Client: The target is a bacterial HTH arsR-type domain-containing protein: MKERDFKKLTNLFKALADENRLTMLSYICQCQTKGSRANVGSLASCCDIDFSVVSRHLSKLKSAGVLRAQKEGKEVFYNLEGKEIAKQLRALADFIEKANCC

The starting nanobody, numbered sequentially like the target, is: EVQLVESGGGVVQPGGSLRLSCAASGSIFRISNLAWYRQAPGKQRELVALISKGGRTYSADSVKGRFTISRVNAKDTVYLQMNSLRPEDTALYYCYMATPLNGIFDEYWGQGTLVTVSS

In silico complex, binder last:
Amino acid sequence: MKERDFKKLTNLFKALADENRLTMLSYICQCQTKGSRANVGSLASCCDIDFSVVSRHLSKLKSAGVLRAQKEGKEVFYNLEGKEIAKQLRALADFIEKANCC
Amino acid sequence: EVQLVESGGGVVQPGGSLRLSCAASGSIFRISNLAWYRQAPGKQRELVALISKGGRTYSADSVKGRFTISRVNAKDTVYLQMNSLRPEDTALYYCYMATPLNGIFDEYWGQGTLVTVSS
Repeated sequence: MKERDFKKLTNLFKALADENRLTMLSYICQCQTKGSRANVGSLASCCDIDFSVVSRHLSKLKSAGVLRAQKEGKEVFYNLEGKEIAKQLRALADFIEKANCC
Repeated sequence: EVQLVESGGGVVQPGGSLRLSCAASGSIFRISNLAWYRQAPGKQRELVALISKGGRTYSADSVKGRFTISRVNAKDTVYLQMNSLRPEDTALYYCYMATPLNGIFDEYWGQGTLVTVSS
């Protein structure tokens, strides 16, 4: 793994190191599985997250490449960049597994 | 089986008031977050107000100061007091209940109650 890969992973882990953001990510995954979409209102109403901070959490996840935002009229909907995240996490897992320390 | 039954919708003149009620069946109301959504013809469904299981509330800017959400856990019922109603408040109002458990979310919707604010 290269230095750039560690920097990307560090930013990803910093963005995910919050119980509310993990809860929001889980809800967004559920929405994508059902064919529905998540916005600030649905996250606030579903997930016991203070409405006043939902947008800040979404911004942190978006900046780290965890979420993609899509604007439709007055509403902003969020989707998980699941393939890219999974790729990064699998690369780290593979690296650790090849480290045969006993 | 969990069911949400809304009531209290109807026709009202501008400036009037209505109180919506939503009764939940089952034993999960106390641990749930509650909300009211509305959908006007040709528009997307929107959050109107919410009240968490801990009592924290939010109201949309379009209804702030006019609508008040409340809950009575002993009755398994959530309310929406709507004052100073305007024609733009005309919509089908839906009760929403969610029981968030780490990574698993049970969501329930009522069938809706119609509110019409006629000129």

Consultant: All structures and outcomes here are computed, and none has experimental confirmation.

Client: With the starting nanobody as the reference, does the Y58N, I104W mutant gain or lose affinity?

Consultant: It gains predicted affinity and becomes the reference. In CDR3, I104 only grazes the target's Q30, whereas the larger tryptophan lies against both C29 and Q30. In CDR2, N58 keeps the tyrosine's contact with target F51. The added tryptophan surface may explain the gain, though neither substitution appears alone.

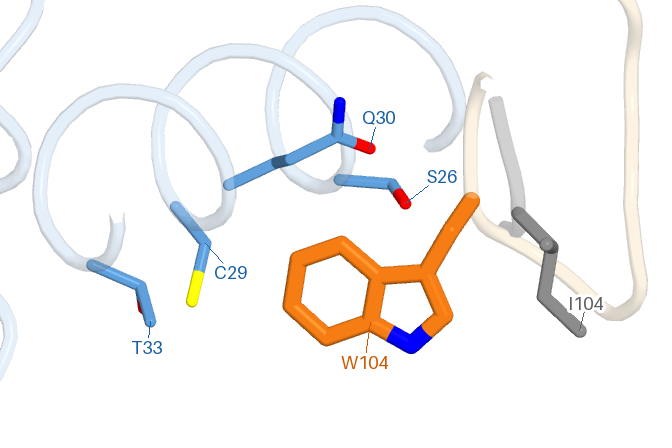
I104W beside target S26, C29, Q30 and T33, with the old side chain gray, the new one orange and target residues blue. In every panel, a dashed line is a polar contact in that particular model; some don't hold up in repeat predictions, and the text doesn't count them.

Client: Does N33I, A98I, E107V compromise recognition of the target?

Consultant: Yes, severely, as predicted: no reliable complex emerges. In the reference, N33 in CDR1 hydrogen-bonds to the backbone of target C46, and A98 in CDR3 touches that cysteine. Binder E107 bonds to target Y27 and forms a salt bridge with K34. Hydrocarbon side chains cannot replace those polar links, but the blame cannot be apportioned.

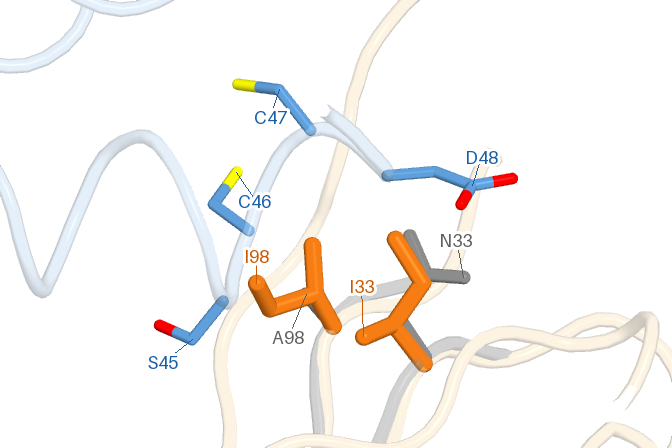
N33I and A98I, laid onto the reference pose, near target S45, C46, C47 and D48.

Client: Give a verdict on R56T, N58T: tighter, looser or the same?

Consultant: Much looser in the prediction, with no trustworthy placement. The reference's R56, in CDR2, holds target D48 through a salt bridge and a backbone hydrogen bond, while N58 meets target F51. Threonine is short and uncharged, so losing the arginine's grip is a plausible cause.

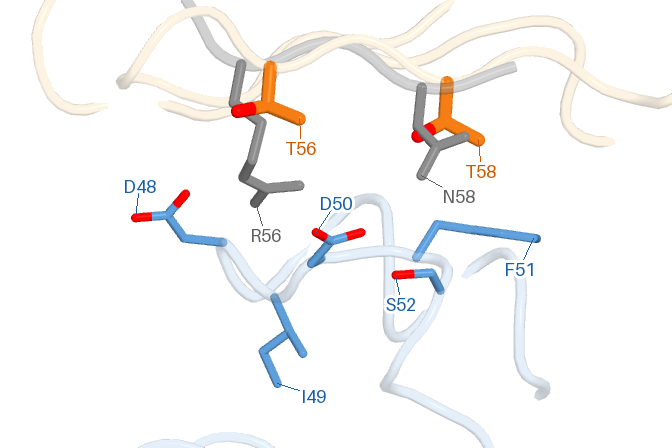
R56T and N58T near target D48, I49, D50 and F51.

Client: How would you categorise G103H for affinity?

Consultant: Strongly affinity-reducing, by computation, and the binding mode becomes uncertain. G103 in CDR3 hydrogen-bonds to target S26 through its backbone. Histidine could in principle do likewise, so its ring may fit poorly against this target helix.

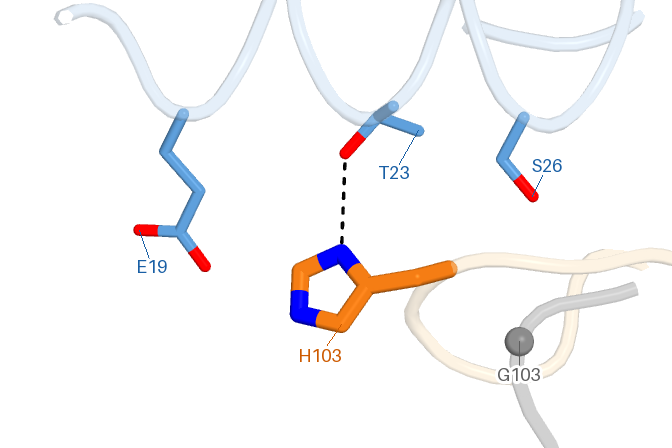
G103H near target E19, T23 and S26.

Client: Suppose someone swaps in L50A, G103V. Is that an upgrade?

Consultant: Yes, a predicted upgrade, and both enter the reference. V103 keeps the backbone bond to target S26, so glycine is not essential. In CDR2, shrinking L50 to alanine gives up target A44 but retains S45. Meanwhile binder L47 reaches S45, and binder N58 bonds to the backbone of target I49 and F51. The smaller residue may let its neighbours settle closer.

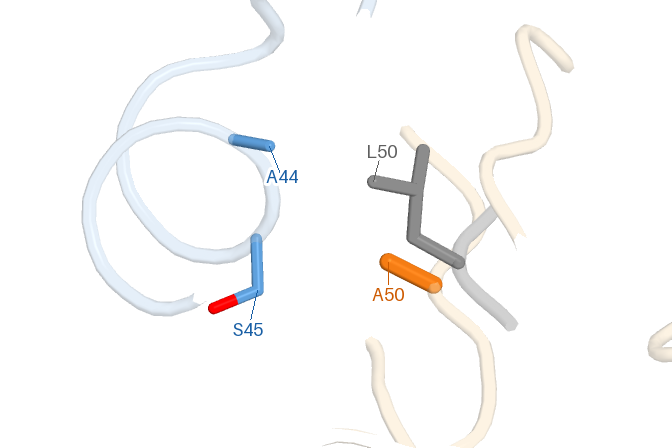
L50A beside target A44 and S45.

Client: Is P100W deleterious to binding?

Consultant: No, it is predicted to be advantageous and is carried forward. The CDR3 proline makes no lasting contact. Tryptophan spreads across target T23, S26, Y27 and C46 and hydrogen-bonds to the C46 backbone. Binder F105 cedes target T23 and C47 but gains Q30. A broad ring with a hydrogen-bond donor seems well suited to this patch.

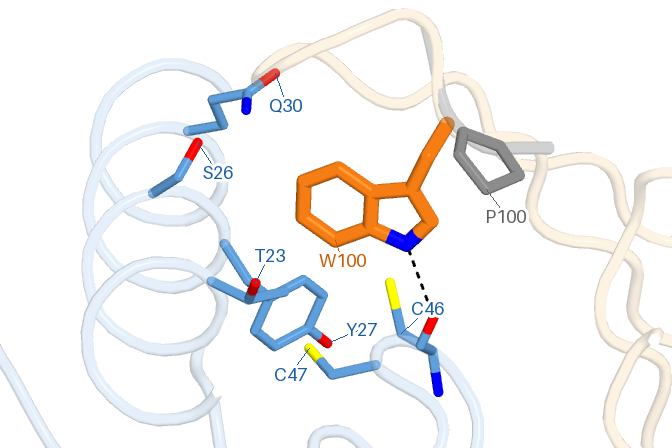
P100W among target T23, S26, Y27, Q30, C46 and C47.

Client: Does R56H gain or lose affinity against the reference?

Consultant: It loses predicted affinity. Arginine pairs with target D48 and rests against D50, while histidine only brushes D48. Binder W100 also loses its packing against target C46. Shorter and mostly neutral, histidine probably serves these acidic residues poorly.

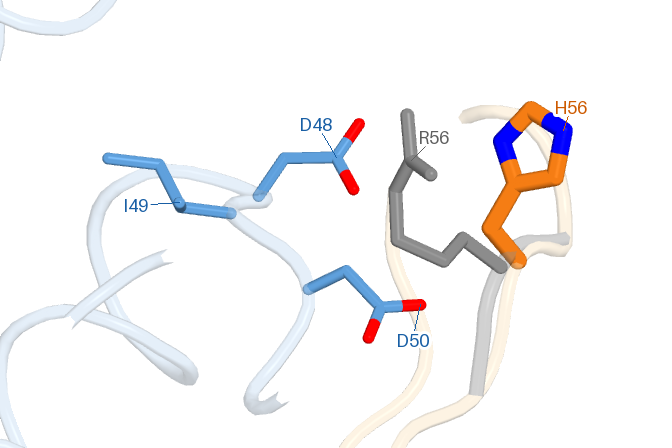
R56H near target D48, I49 and D50.

Client: Would N33Q, Y96G, F105I compromise recognition?

Consultant: Yes, predicted recognition is badly compromised, leaving no credible arrangement. In the reference, N33 bonds to the target's C46 backbone, Y96 in CDR3 skims target S45 and C46, and F105 covers target Y27, Q30 and C46. Lengthening the amide or removing either ring could each be responsible.

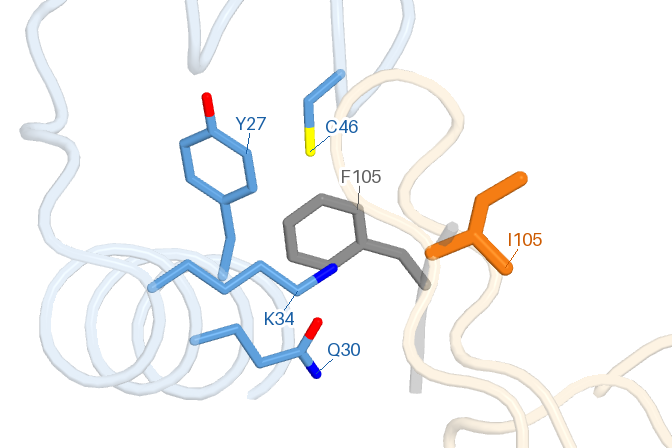
F105I near target Y27, Q30, K34 and C46.

Client: Tighter, looser or the same for S52Y, R56Q?

Consultant: Far looser, as modelled, and the complex cannot be placed reliably. Both CDR2 residues engage target D48 in the reference, S52 by a hydrogen bond and R56 by a salt bridge. Glutamine lacks the charge, and a rigid tyrosine ring may crowd the site.

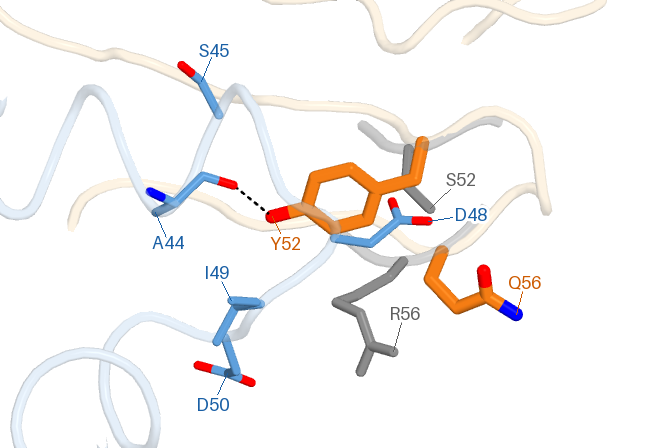
S52Y and R56Q near target A44, S45, D48, I49 and D50.

Client: Which category fits G54S, A98I, L101I?

Consultant: Affinity-enhancing in the prediction, so all three join the reference. S54 in CDR2 adds a hydrogen bond to target D48 where glycine has no steady contact. I98 extends alanine's contact with target C46 to Y27, and binder R56 gains a salt bridge to target D50. CDR3 position 101 makes no stable contact either way. Credit cannot be separated, but I98 is evidently acceptable, which points suspicion for the earlier loss toward N33I or E107V.

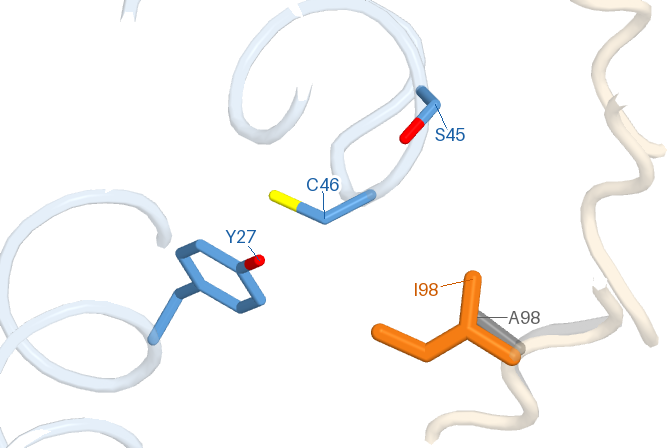
A98I beside target Y27, S45 and C46.

Client: Would swapping in W100Y, W104I be an upgrade?

Consultant: No, a predicted downgrade. W100 covers target T23, S26 and Y27 and bonds to the C46 backbone, whereas tyrosine keeps only T23. I104 has just a glancing contact with target Q30, where tryptophan sits firmly. Binder F105 picks up target S26, C46 and C47, apparently too little compensation.

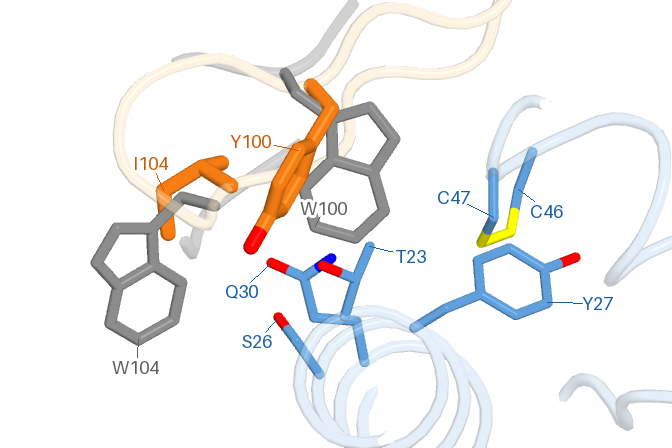
W100Y and W104I near target T23, S26, Y27, Q30, C46 and C47.

Client: Is S54G, I98W, W104I deleterious?

Consultant: Yes, it is predicted to be highly deleterious, with no dependable binding mode. It removes the serine that bonds to target D48 and the tryptophan that rests on target Q30. A tryptophan may also be too large for the space I98 occupies by target Y27 and C46.

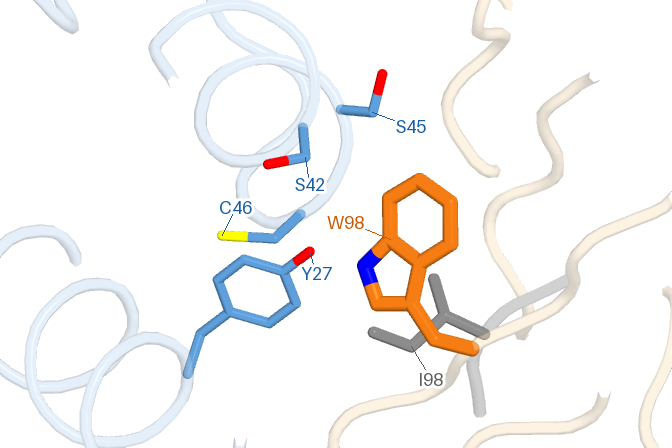
I98W near target Y27, S42, S45 and C46.

Client: Does S52N, Y96F, F105T gain or lose affinity?

Consultant: It loses a great deal of predicted affinity. N52 preserves serine's contacts with target D48, and position 96 remains marginal. T105 hydrogen-bonds to target Q30 and K34 but loses phenylalanine's packing against them and Y27. Binder S54 also releases target D48, and R56 loses its bridge to D50. The new polar bonds seem a poor substitute for the ring.

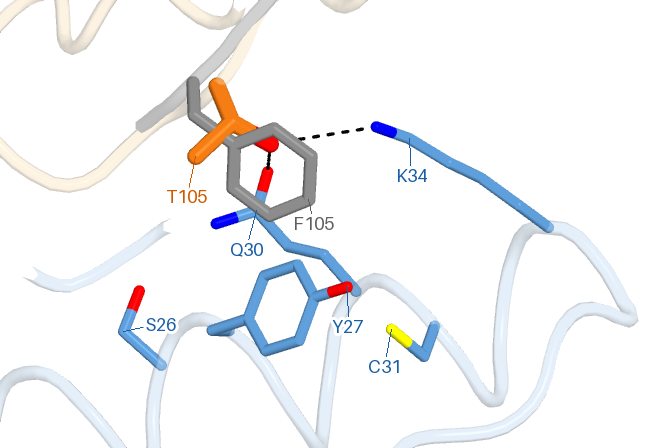
F105T near target S26, Y27, Q30, C31 and K34.

Client: Does S54R, S59R compromise recognition?

Consultant: No, predicted recognition is essentially unaffected, and the reference stays. R54 trades serine's hydrogen bond to target D48 for a salt bridge, while CDR2 position 59 only skims target F51 either way. With binder R56 already pairing with D48, further charge may add little.

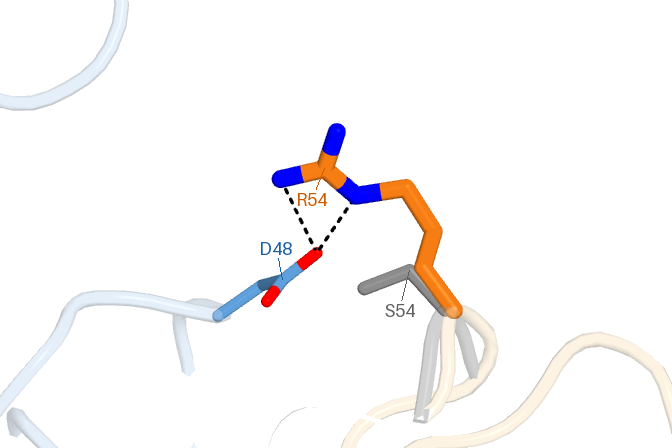
S54R beside target D48.

Client: What is the verdict on S52M, E107D?

Consultant: Tighter, by prediction, and this becomes the reference. Methionine gives up serine's hydrogen bond to target D48 but lies along S45, C47 and D48. The shorter D107 loses glutamate's salt bridge and hardly reaches target K34. I infer that the flexible, hydrophobic methionine outweighs those losses, though it never appears alone.

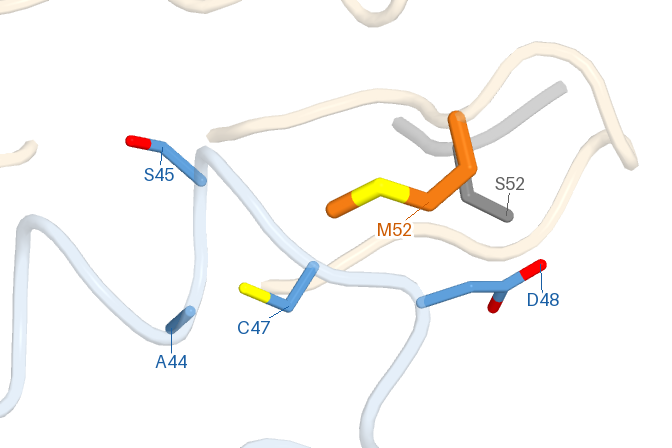
S52M beside target A44, S45, C47 and D48.

Client: How do you categorise N102G, D106Y?

Consultant: Affinity-neutral, as computed, so neither is kept. CDR3 position 102 has no persistent contact before or after, and position 106 only grazes target K34 with either side chain. Binder F105 gains target C31 without evident benefit.

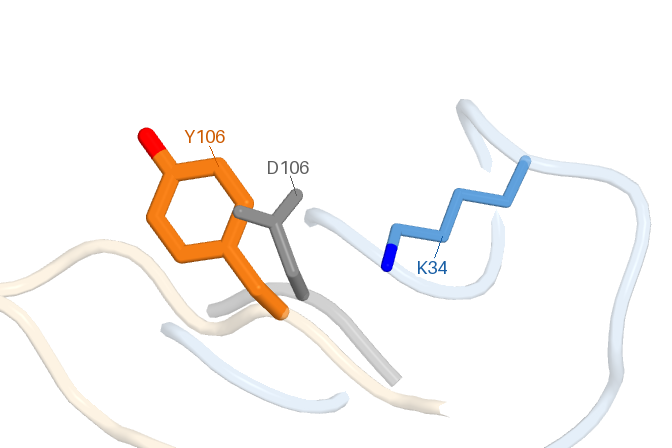
D106Y near target K34.

Client: Suppose R56W, W104L goes in. An upgrade?

Consultant: No, a large predicted downgrade. W56 lies against target D48, I49 and D50 but cannot form arginine's salt bridges, and binder S54 loses its bond to D48. L104 still meets target Q30, as tryptophan does. The missing charge is the likelier cause, since every mutant replacing R56 fares worse.

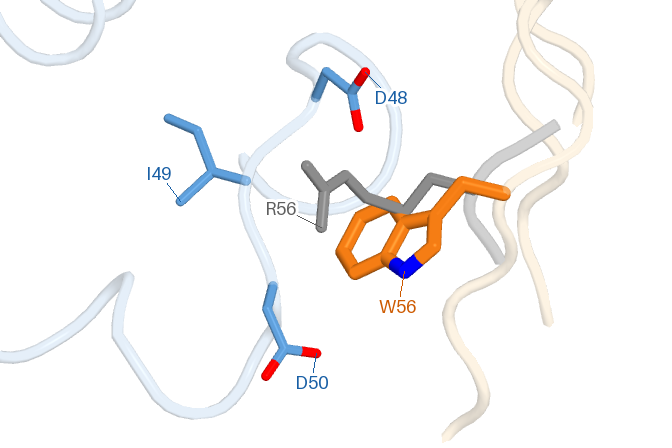
R56W beside target D48, I49 and D50.

Client: Is S54G, W100F deleterious?

Consultant: Yes, severely so in the prediction. Glycine forfeits the hydrogen bond to target D48. F100 touches target T23 and C46 but loses Y27 and, lacking tryptophan's ring NH, the bond to the C46 backbone. Binder M52 also slips off target C47. Either substitution may contribute.

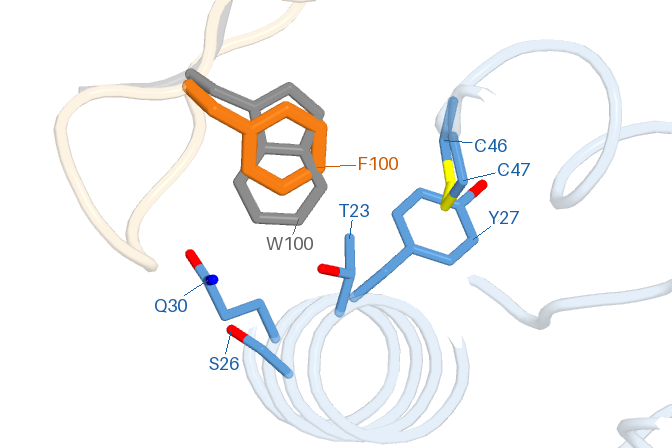
W100F near target T23, S26, Y27, Q30, C46 and C47.

Client: Does F105M gain or lose affinity?

Consultant: It loses predicted affinity. Methionine retains the contacts with target Y27 and Q30, including the backbone bond to Q30, but loses K34. A flat, rigid ring probably covers this helix face better.

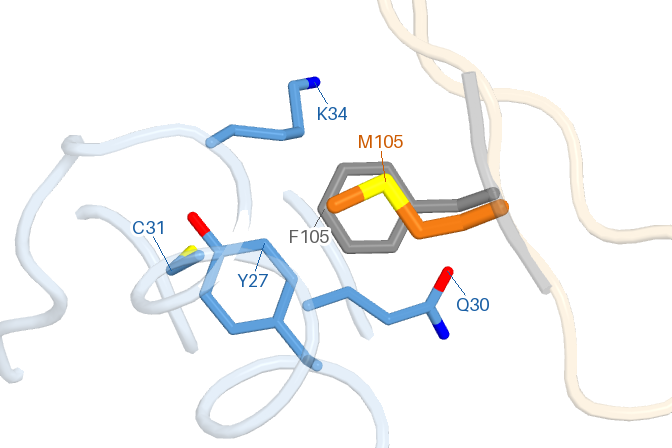
F105M near target Y27, Q30, C31 and K34.

Client: Which design is best overall?

Consultant: The reference carrying L50A, S52M, G54S, Y58N, A98I, P100W, L101I, G103V, I104W and E107D. Its interface is confidently modelled, and it is predicted to bind far better than the start.

Its sequence is: EVQLVESGGGVVQPGGSLRLSCAASGSIFRISNLAWYRQAPGKQRELVAAIMKSGRTNSADSVKGRFTISRVNAKDTVYLQMNSLRPEDTALYYCYMITWINVWFDDYWGQGTLVTVSS

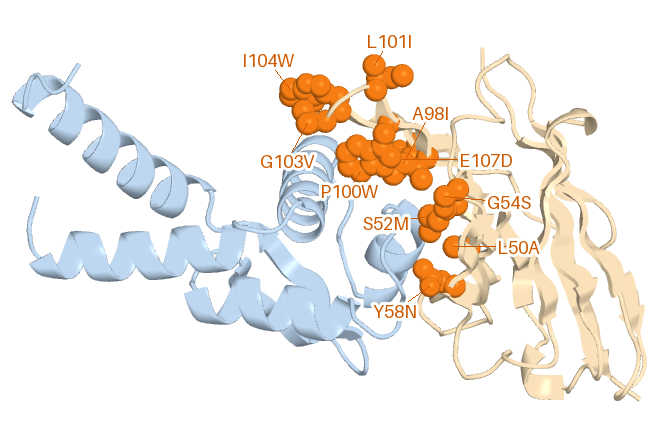
The final complex, with the target pale blue, the binder pale orange and side chains that differ from the start as orange spheres.

Client: What does this target want from a binder?

Consultant: The predictions favor aromatic CDR3 side chains against the target helix from T23 to K34: tryptophan at 100, which also bonds to the C46 backbone, phenylalanine at 105 and probably tryptophan at 104. Moderately sized aliphatic residues suit binder positions 98 and 103.

At the target's acidic D48 and D50, they favor the binder's R56, supported by a hydrogen-bond donor at 54. Along target A44 to F51, they favor a small residue at binder position 50, methionine at 52, and N33 and N58 bonding to the backbone, with framework Y37 bonding to target S45. Many of these preferences rest on combined substitutions.

They disfavor replacing R56, shrinking W100 or F105, histidine at 103 and possibly tryptophan at 98. Changes at binder positions 59, 102 and 106 bring no predicted benefit.